Designing a minibinder against acyl-coenzyme A thioesterase 13

This site on acyl-coenzyme A thioesterase 13 from Tylenchomorpha posed a problem of mixed chemistry. Hydrophobic helical side chains lay beside charged residues and loops with available backbone groups, so a binder had to cover nonpolar surface without stranding polar atoms away from water.

Target sequence: MSTNKYLNTIKDLYKVYAISKNFQRCAEKCRVVEVEEGRVKVEMEVEEKHTNPFGTLHGGMTATLVDIVTTTALMATPQGKAGVTVDLTVSYLAPARIGETILIDAWVTKLGRTLSYTSADVYRKVDNTKIATALHTKAFPIMKN

Starting 71-residue minibinder: SGLFNILFYIFELMQQVKQGKGGSSKDYKKLVKKIEKKIDAFKEDDDENIDKMKKILRKMLKRLEEDVENN

Structure prediction before any mutation:
């Protein structure tokens, strides 16, 4: 029935990120748009602090947002764990500029006990141009002690 | 770091309760009380957002408690 059991919890998670002093604060301007089991969609307006010297969204910022959003998609599953990154691959397809809103759509592609695979697509909201696509593999180390 | 550890722990417990596996309702209620005390005791003088973060965590913890009650 309802897939909204993760929505309020994920929204609260992003509220904590927004007031954090650690690296998760990079997501401070993200607004949660949609949450389903294993899927999180957020949007963010590109501001000067998110850009390279040429006024376009920094590739490192895109990678950071993908890392955060795919991880929250993974946390929105029965396992509910963030895991640790094994691989993060981002392909950059088009620019996004100051004042443009990007949409980050992330989902779990395979949920395993030890390894989980996630994906993301990033769009320029105004024209739906795909600006990046990504794969993010996370591990859940087994602690026997 | 301390409040983030609590955040991720609350999140993990919420998923366990939603799956209906793990400990008893009594065990989860005990954990909720312990977590609440840890949130209340946490202090960081140089972070103006600490009280706001605690409020969010208490709200998350309340949801967990309600889920435990309704199992």
């Amino acid at each position: 029935m309802s897939t909204n059991k993760y929505l309020n919890t994920i929204k609260d998670l992003y509220k904590v990120y927004a007031i954090s002093k650690n690296f998760q604060r990079c997501a401070e301007k993200c607004r949660v748009v949609e949450v389903e089991e294993g899927r999180v969609k957020v949007e963010m307006e590109v501001e000067e602090k998110h850009t390279n010297p040429f006024g376009t969204l920094h590739g490192g910022m895109t990678a950071t947002l993908v890392d955060i959003v795919t991880t929250t998609a993974l946390m929105a599953t029965p396992q509910g764990k963030a895991g640790v990154t094994v691989d993060l691959t981002v392909s950059y397809l088009a620019p996004a500029r100051i004042g443009e809103t990007i949409l980050i759509d992330a989902w779990v592609t395979k949920l395993g006990r030890t390894l989980s695979y996630t994906s993301a697509d990033v769009y320029r909201k105004v024209d739906n141009t795909k600006i990046a696509t990504a794969l993010h593999t996370k591990a859940f180390p087994i602690m026997k002690n | 770091s301390g409040l983030f550890n609590i955040l991720f722990y609350i999140f993990e417990l919420m998923q366990q309760v939603k799956q209906g596996k793990g400990g008893s309702s009594k065990d989860y209620k005990k954990l909720v009380k312990k977590i609440e005390k840890k949130i209340d005791a946490f202090k960081e003088d140089d972070d103006e957002n600490i009280d706001k973060m605690k409020k969010i965590l208490r709200k998350m913890l309340k949801r967990l408690e309600e889920d435990v009650e309704n199992n």

The binder's first helix lay across target Thr9, Leu13, Val16 and Met75. A binder loop met target Lys21, and the third helix ran along the target from Asn8 to Ile19. All structures and effects here came from computational prediction, and none was confirmed by experiment. Each round was built on and compared with the best design so far, called the baseline.

1. Status of D46E: predicted affinity was retained from the baseline. In the binder's loop, Asp46 had made a backbone hydrogen bond to target Lys21, whereas the longer Glu46 found no lasting partner. Keeping a negative charge near the lysine may have cushioned that loss. Asp46 stayed.

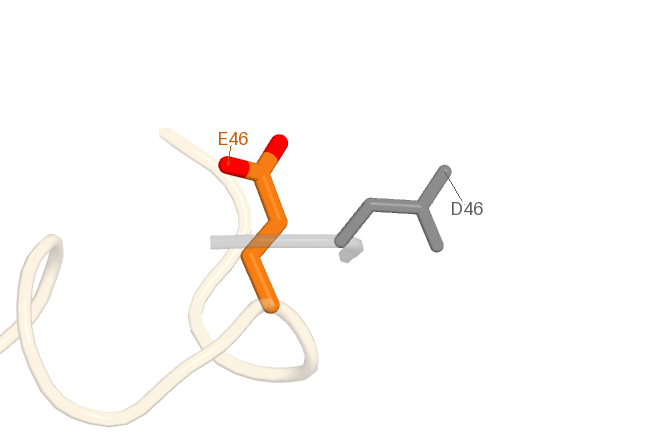
D46E with the old binder laid onto the new pose, the old side chain gray and the new one orange; target residues, blue in other close-ups, were too distant to draw. These views use one predicted model apiece and draw its polar contacts as dashes; some don't hold up in repeat predictions, and the text doesn't count them.

2. The E12Q substitution was predicted to be neutral with respect to affinity. On the binder's first helix, Gln12 still rested against target Lys81 but gave up the salt bridge, and binder Ile56 lost contact with target Asp12. Exposed salt bridges compete with water, which may explain the indifference. Glu12 was kept.

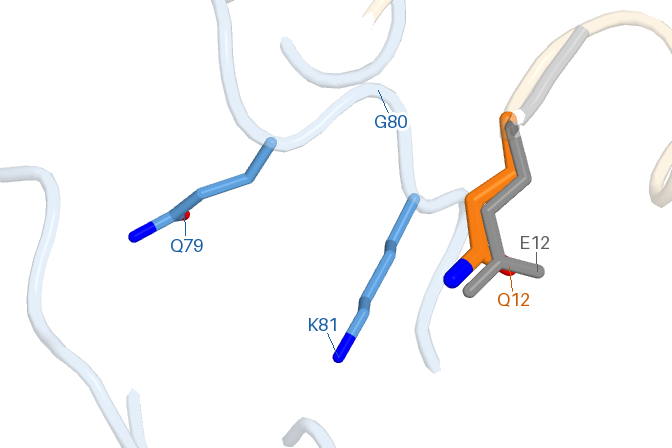
E12Q beside target Gln79, Gly80 and Lys81.

3. Against the target, the M14N variant was predicted to perform on par with the baseline. Met14 on the first helix had touched target Thr9. The shorter, polar Asn14 did not, while binder Gln15 picked up target Pro78. The methionine contact appeared dispensable, and the baseline stood.

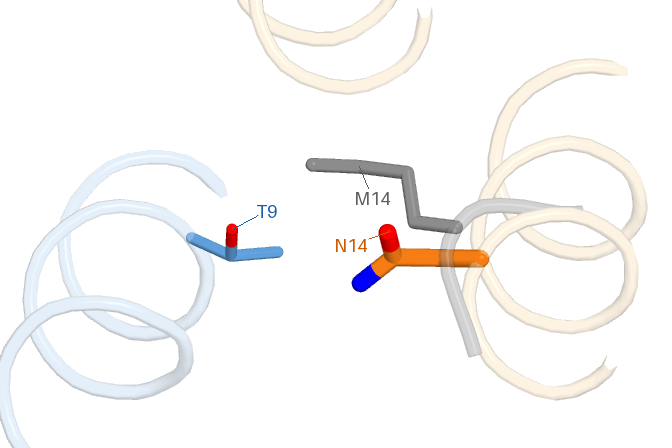
M14N near target Thr9.

4. Status of M14L with Q15M: predicted affinity improved greatly over the baseline. On the first helix, Leu14 only grazed target Thr9, while Met15 kept the glutamine's contacts with target Tyr6 and Gly80 and added Thr9. Binder Met53 also gained target Ser20, and binder Lys59 settled against target Asp12. Replacing an amide with a flexible nonpolar chain plausibly suited the surface beside Tyr6, but neither substitution was tested alone. Both were carried forward.

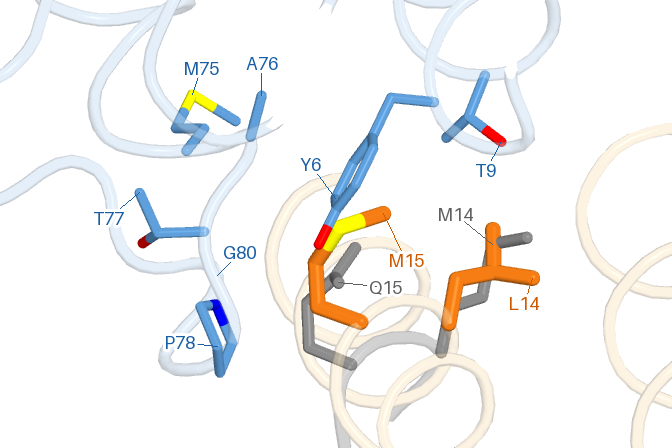
M14L and Q15M with target Tyr6, Thr9, Met75, Pro78 and Gly80.

5. The M53L substitution reduced predicted affinity for the target. On the third helix, Met53 had reached target Ile19 and Ser20, but Leu53 met Val16 instead. Both side chains are hydrophobic, so leucine's branching and shorter reach were the likely trouble. Met53 remained.

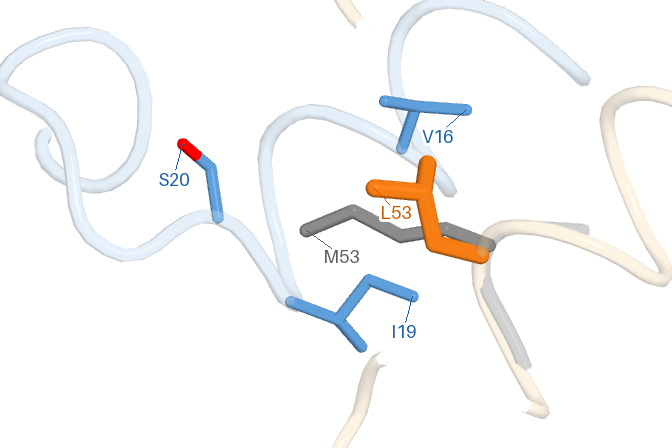
M53L facing target Val16, Ile19 and Ser20.

6. The D46S variant was predicted to perform worse than the baseline. Ser46 preserved the loop's backbone hydrogen bond to target Lys21, and binder Met15 even gained target Ala76, so the contacts did not explain the decline. Since glutamate had been tolerated, the missing negative charge was a reasonable suspect. Serine was not adopted.

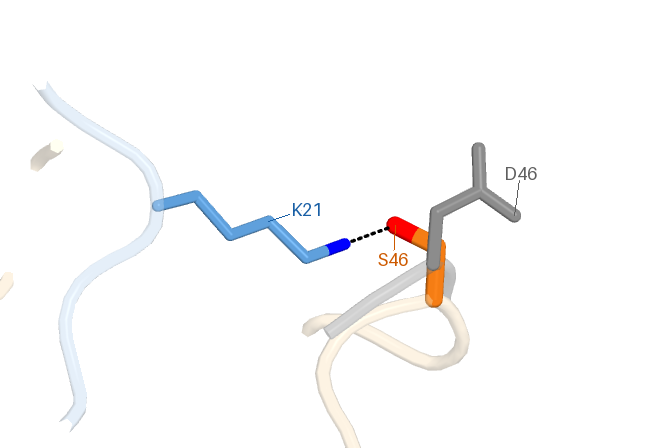
D46S next to target Lys21.

7. Status of F11H: computed affinity improved over the baseline. Phe11, in the middle of the first helix, had lain against target Thr9, Ile10, Leu13 and Met75. His11 contacted Met75 and Gly80 and hydrogen-bonded to the Met75 backbone. A smaller ring that satisfied a backbone polar group apparently outweighed broader hydrophobic coverage. Elsewhere, binder Phe4 gained target Gln24, while binder Lys59 and Arg63 lost packing against target Asp12 and Asn8, respectively. His11 joined the baseline.

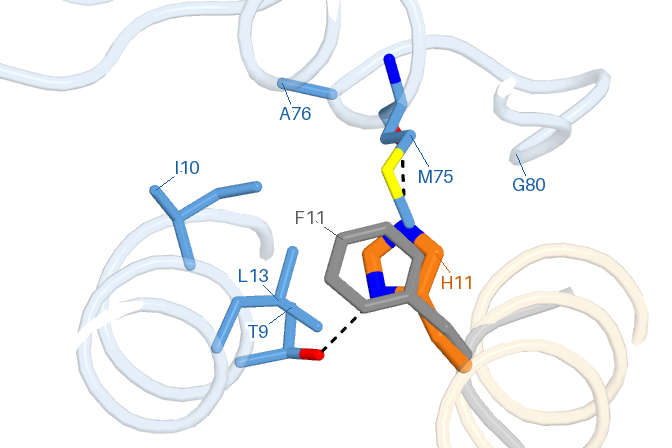
F11H among target Thr9, Ile10, Leu13, Met75 and Gly80.

8. Together, the D46H and I56V substitutions sharply reduced predicted affinity. His46 lost the loop's hydrogen bond to target Lys21, and Val56 on the third helix lost isoleucine's contacts with target Asp12, Lys15 and Val16. The whole binder sat differently, so the effects of removing a charge and shortening a hydrophobic side chain could not be separated. Both were discarded.

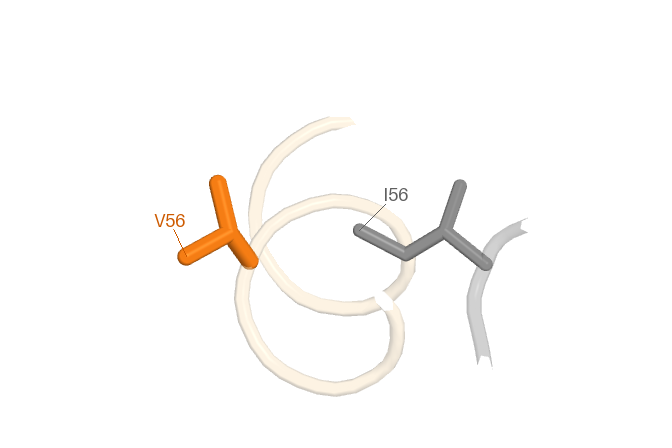
I56V with the old binder laid onto the new pose and no target residue near enough to draw.

9. Against the target, the variant carrying F4Y and N49T was predicted to perform worse than the baseline. Tyr4, early in the first helix, gained a hydrogen bond to target Ser20 but lost Gln24. On the third helix, Asn49 had touched target Ile19 and hydrogen-bonded to its backbone, whereas Thr49 leaned on Lys21. Binder Met53 shifted from target Ile19 and Ser20 to Val16, and binder Asp47 traded packing for a salt bridge with Lys21. A looser hold around Ile19 may have mattered, though neither substitution was isolated. The pair was dropped.

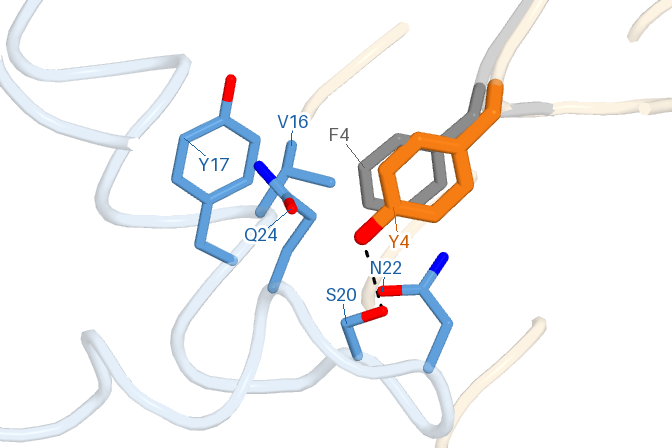
F4Y with target Val16, Tyr17, Ser20, Asn22 and Gln24.

10. Status of F4M: modelled affinity was retained. Binder Phe4 had covered target Val16, Tyr17, Ser20, Asn22 and Gln24, while Met4 kept only Tyr17. New contacts from binder Phe8, His11 and Met53 to target Tyr17, Leu13 and Val16, respectively, may have compensated. Phe4 stayed.

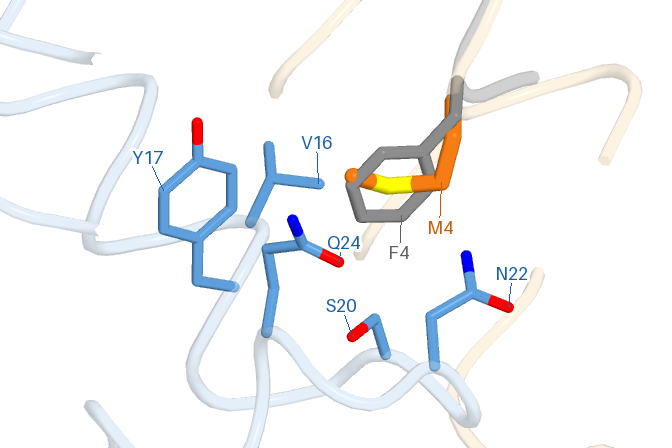
F4M alongside target Val16, Tyr17, Ser20, Asn22 and Gln24.

11. The K18W and D47Q substitutions jointly lowered predicted affinity. On the first helix, Trp18 extended the lysine's contact with target Lys5 to Ser2 and Tyr6. In the loop, Gln47 lost target Lys21, although binder Asp46 gained packing and a salt bridge there. The added contacts did not rescue the pair, and which substitution hurt remained unresolved. Neither was kept.

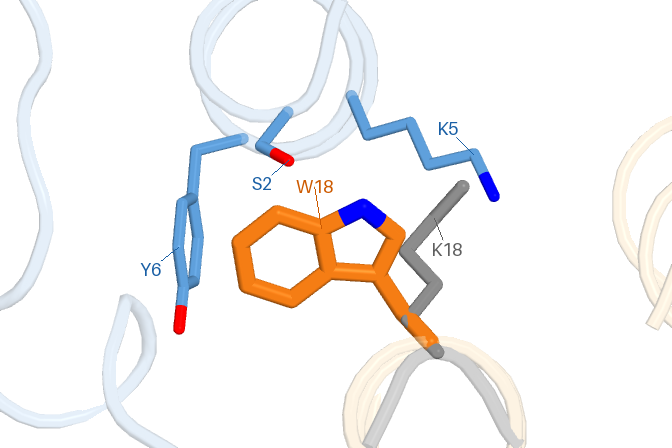
K18W near target Ser2, Lys5 and Tyr6.

12. The E12D variant performed worse than the baseline in the prediction. Binder Glu12 had rested against target Lys81, and Asp12 formed a salt bridge in place of that packing. Given the tolerance for glutamine, side-chain length seemed to matter more here than charge. Glu12 remained.

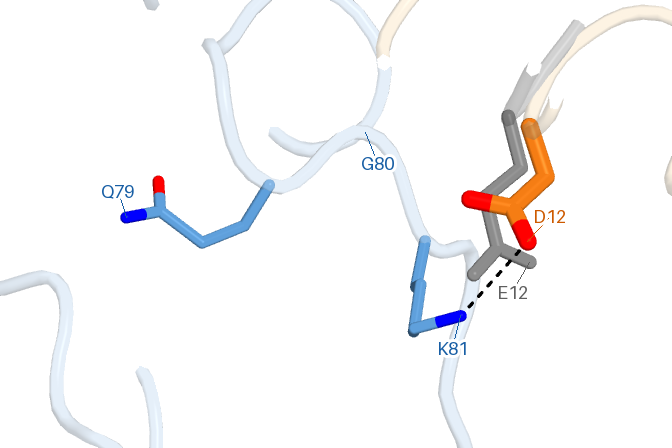
E12D beside target Gln79, Gly80 and Lys81.

13. Status of H11Y: predicted affinity fell far below the baseline. Binder Tyr11 kept histidine's contacts with target Met75 and Gly80, still hydrogen-bonded to the Met75 backbone, and added Thr9 and Ile10. These contacts offered no explanation. Possibly the longer side chain made that bond only at the expense of the surrounding fit. His11 was retained.

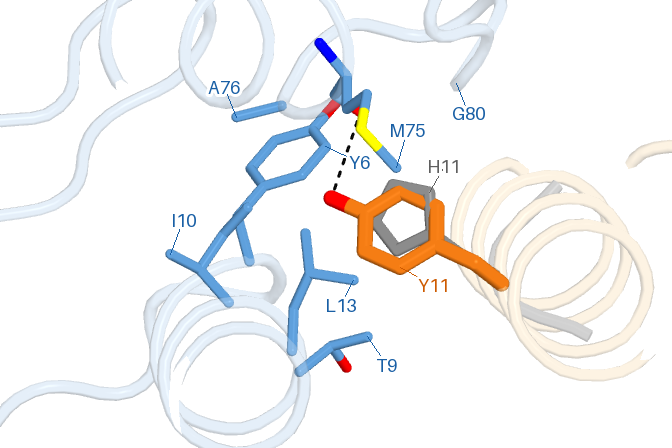
H11Y among target Tyr6, Thr9, Ile10, Leu13, Met75 and Gly80.

14. The D47E substitution greatly reduced predicted affinity. Asp47 in the binder's loop had nestled against target Lys21, whereas Glu47 made no consistent contact. The charge was unchanged, suggesting that the loop depended on aspartate's shorter geometry, although that lost contact hardly accounted for so large a drop. Asp47 stayed.

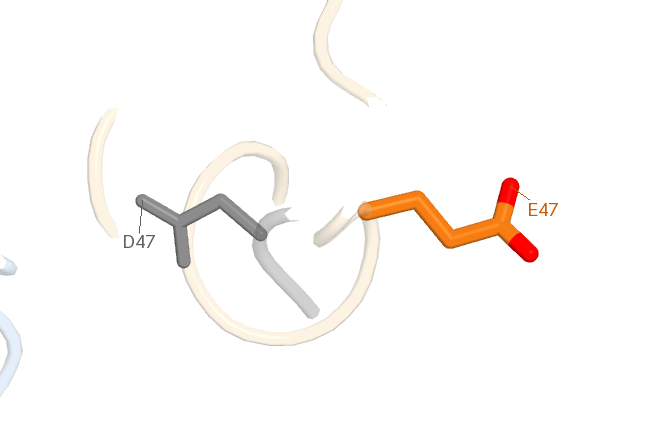
D47E with the old binder laid onto the new pose and no target residue within drawing range.

15. Against the target, the Q19N variant was predicted to perform better than the baseline. Near the end of the first helix, Asn19 kept glutamine's contact with target Pro78 and added both packing and a hydrogen bond with target Lys5. The shorter side chain probably placed its amide more suitably for that lysine. Asn19 was carried forward.

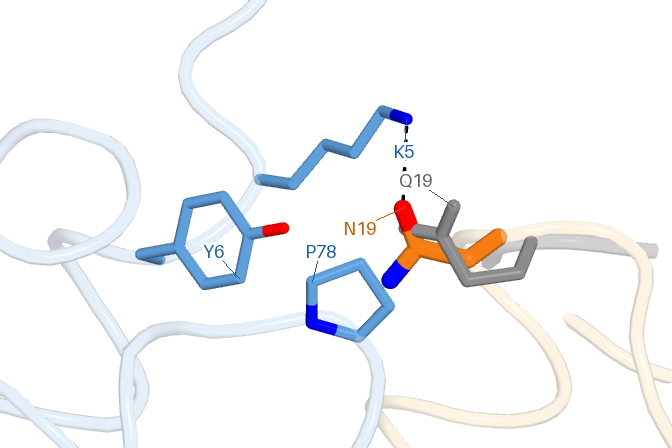
Q19N with target Lys5, Tyr6 and Pro78.

16. Status of E12M with N49D: computed affinity diminished versus the baseline. Binder Met12 still lay against target Lys81. Binder Asp49 formed a salt bridge with target Arg25 but gave up the packing and backbone hydrogen bond at Ile19. Binder Met53 also lost Ile19, while at target Lys21, binder Asp46 lost its hydrogen bond and Asp47 exchanged packing for a salt bridge. The baseline stood.

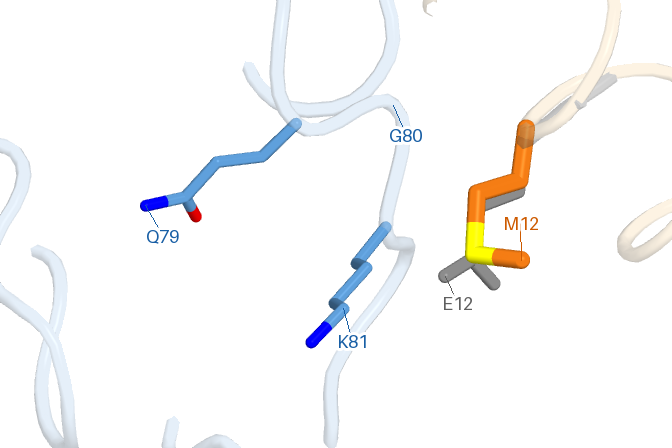
E12M in the paired variant, beside target Gln79, Gly80 and Lys81.

17. The E12M substitution alone was neutral with respect to predicted affinity. Like glutamate, binder Met12 reached target Lys81, again suggesting that length counted more than charge. This pointed to N49D as the liability in the previous round, probably through the disruption around target Ile19. Glu12 was kept.

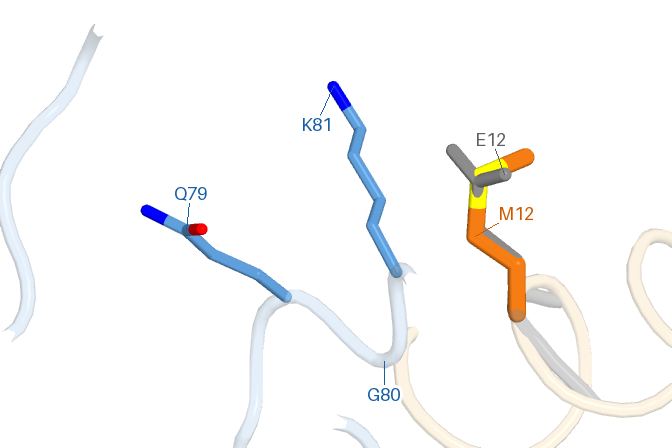
E12M alone, beside target Gln79, Gly80 and Lys81.

18. Retested on the updated baseline, the F4M variant was predicted to perform on par with it. Binder Met4 held target Tyr17 and Gln24 but released Val16, Ser20 and Asn22, while binder His11 gained target Leu13. An aromatic ring again seemed optional, and the baseline was unchanged.

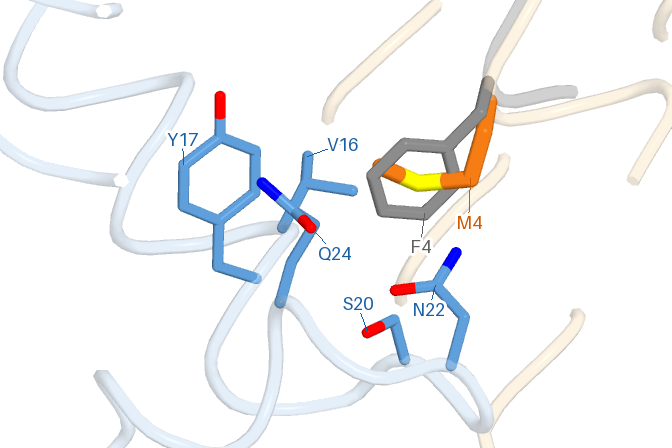
F4M with target Val16, Tyr17, Ser20, Asn22 and Gln24.

The best design carried F11H, M14L, Q15M and Q19N. It was predicted to bind far better than the starting design, with a confidently modelled interface.

Final sequence: SGLFNILFYIHELLMQVKNGKGGSSKDYKKLVKKIEKKIDAFKEDDDENIDKMKKILRKMLKRLEEDVENN

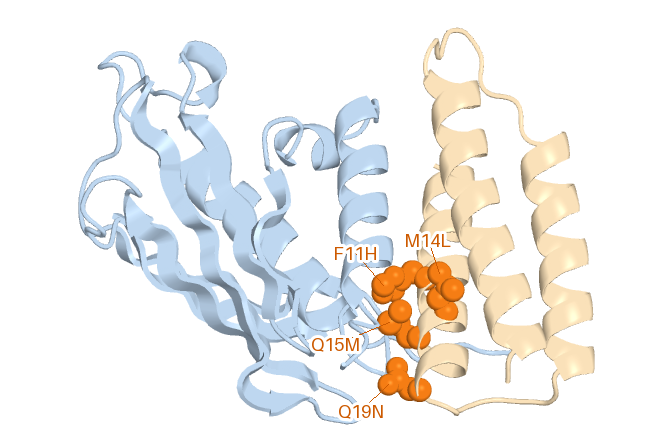
The final complex, with the target pale blue, the binder pale orange and side chains that differ from the start as orange spheres.

On the binder's first helix, the predictions favored hydrophobic coverage with compact polar groups at particular spots. His11 suited the target's Met75 backbone better than either larger aromatic residue, and Asn19 suited target Lys5 better than glutamine. Leu14 and Met15 were favored as a pair near target Tyr6 and Thr9. Binder position 4 accepted phenylalanine or methionine, while position 12 accepted glutamate, glutamine or methionine, all long enough to lie against target Lys81. Binder Leu7, Phe8, Met60 and Arg63 also made contacts but were never varied.

In the binder's loop and third helix, the predictions favored an acidic residue at 46 and aspartate at 47 beside target Lys21, Asn49 at the target's Ile19 backbone, and flexible Met53 over Ile19 and Ser20. Binder Ile56 covered target Lys15 and Val16, though it was never tested alone. They argued against tyrosine at 11, aspartate at 12 or probably 49, serine at 46, glutamate at 47 and leucine at 53. Overall, they rewarded suitable side-chain length and well-placed hydrogen bonds more reliably than extra contacts or new salt bridges.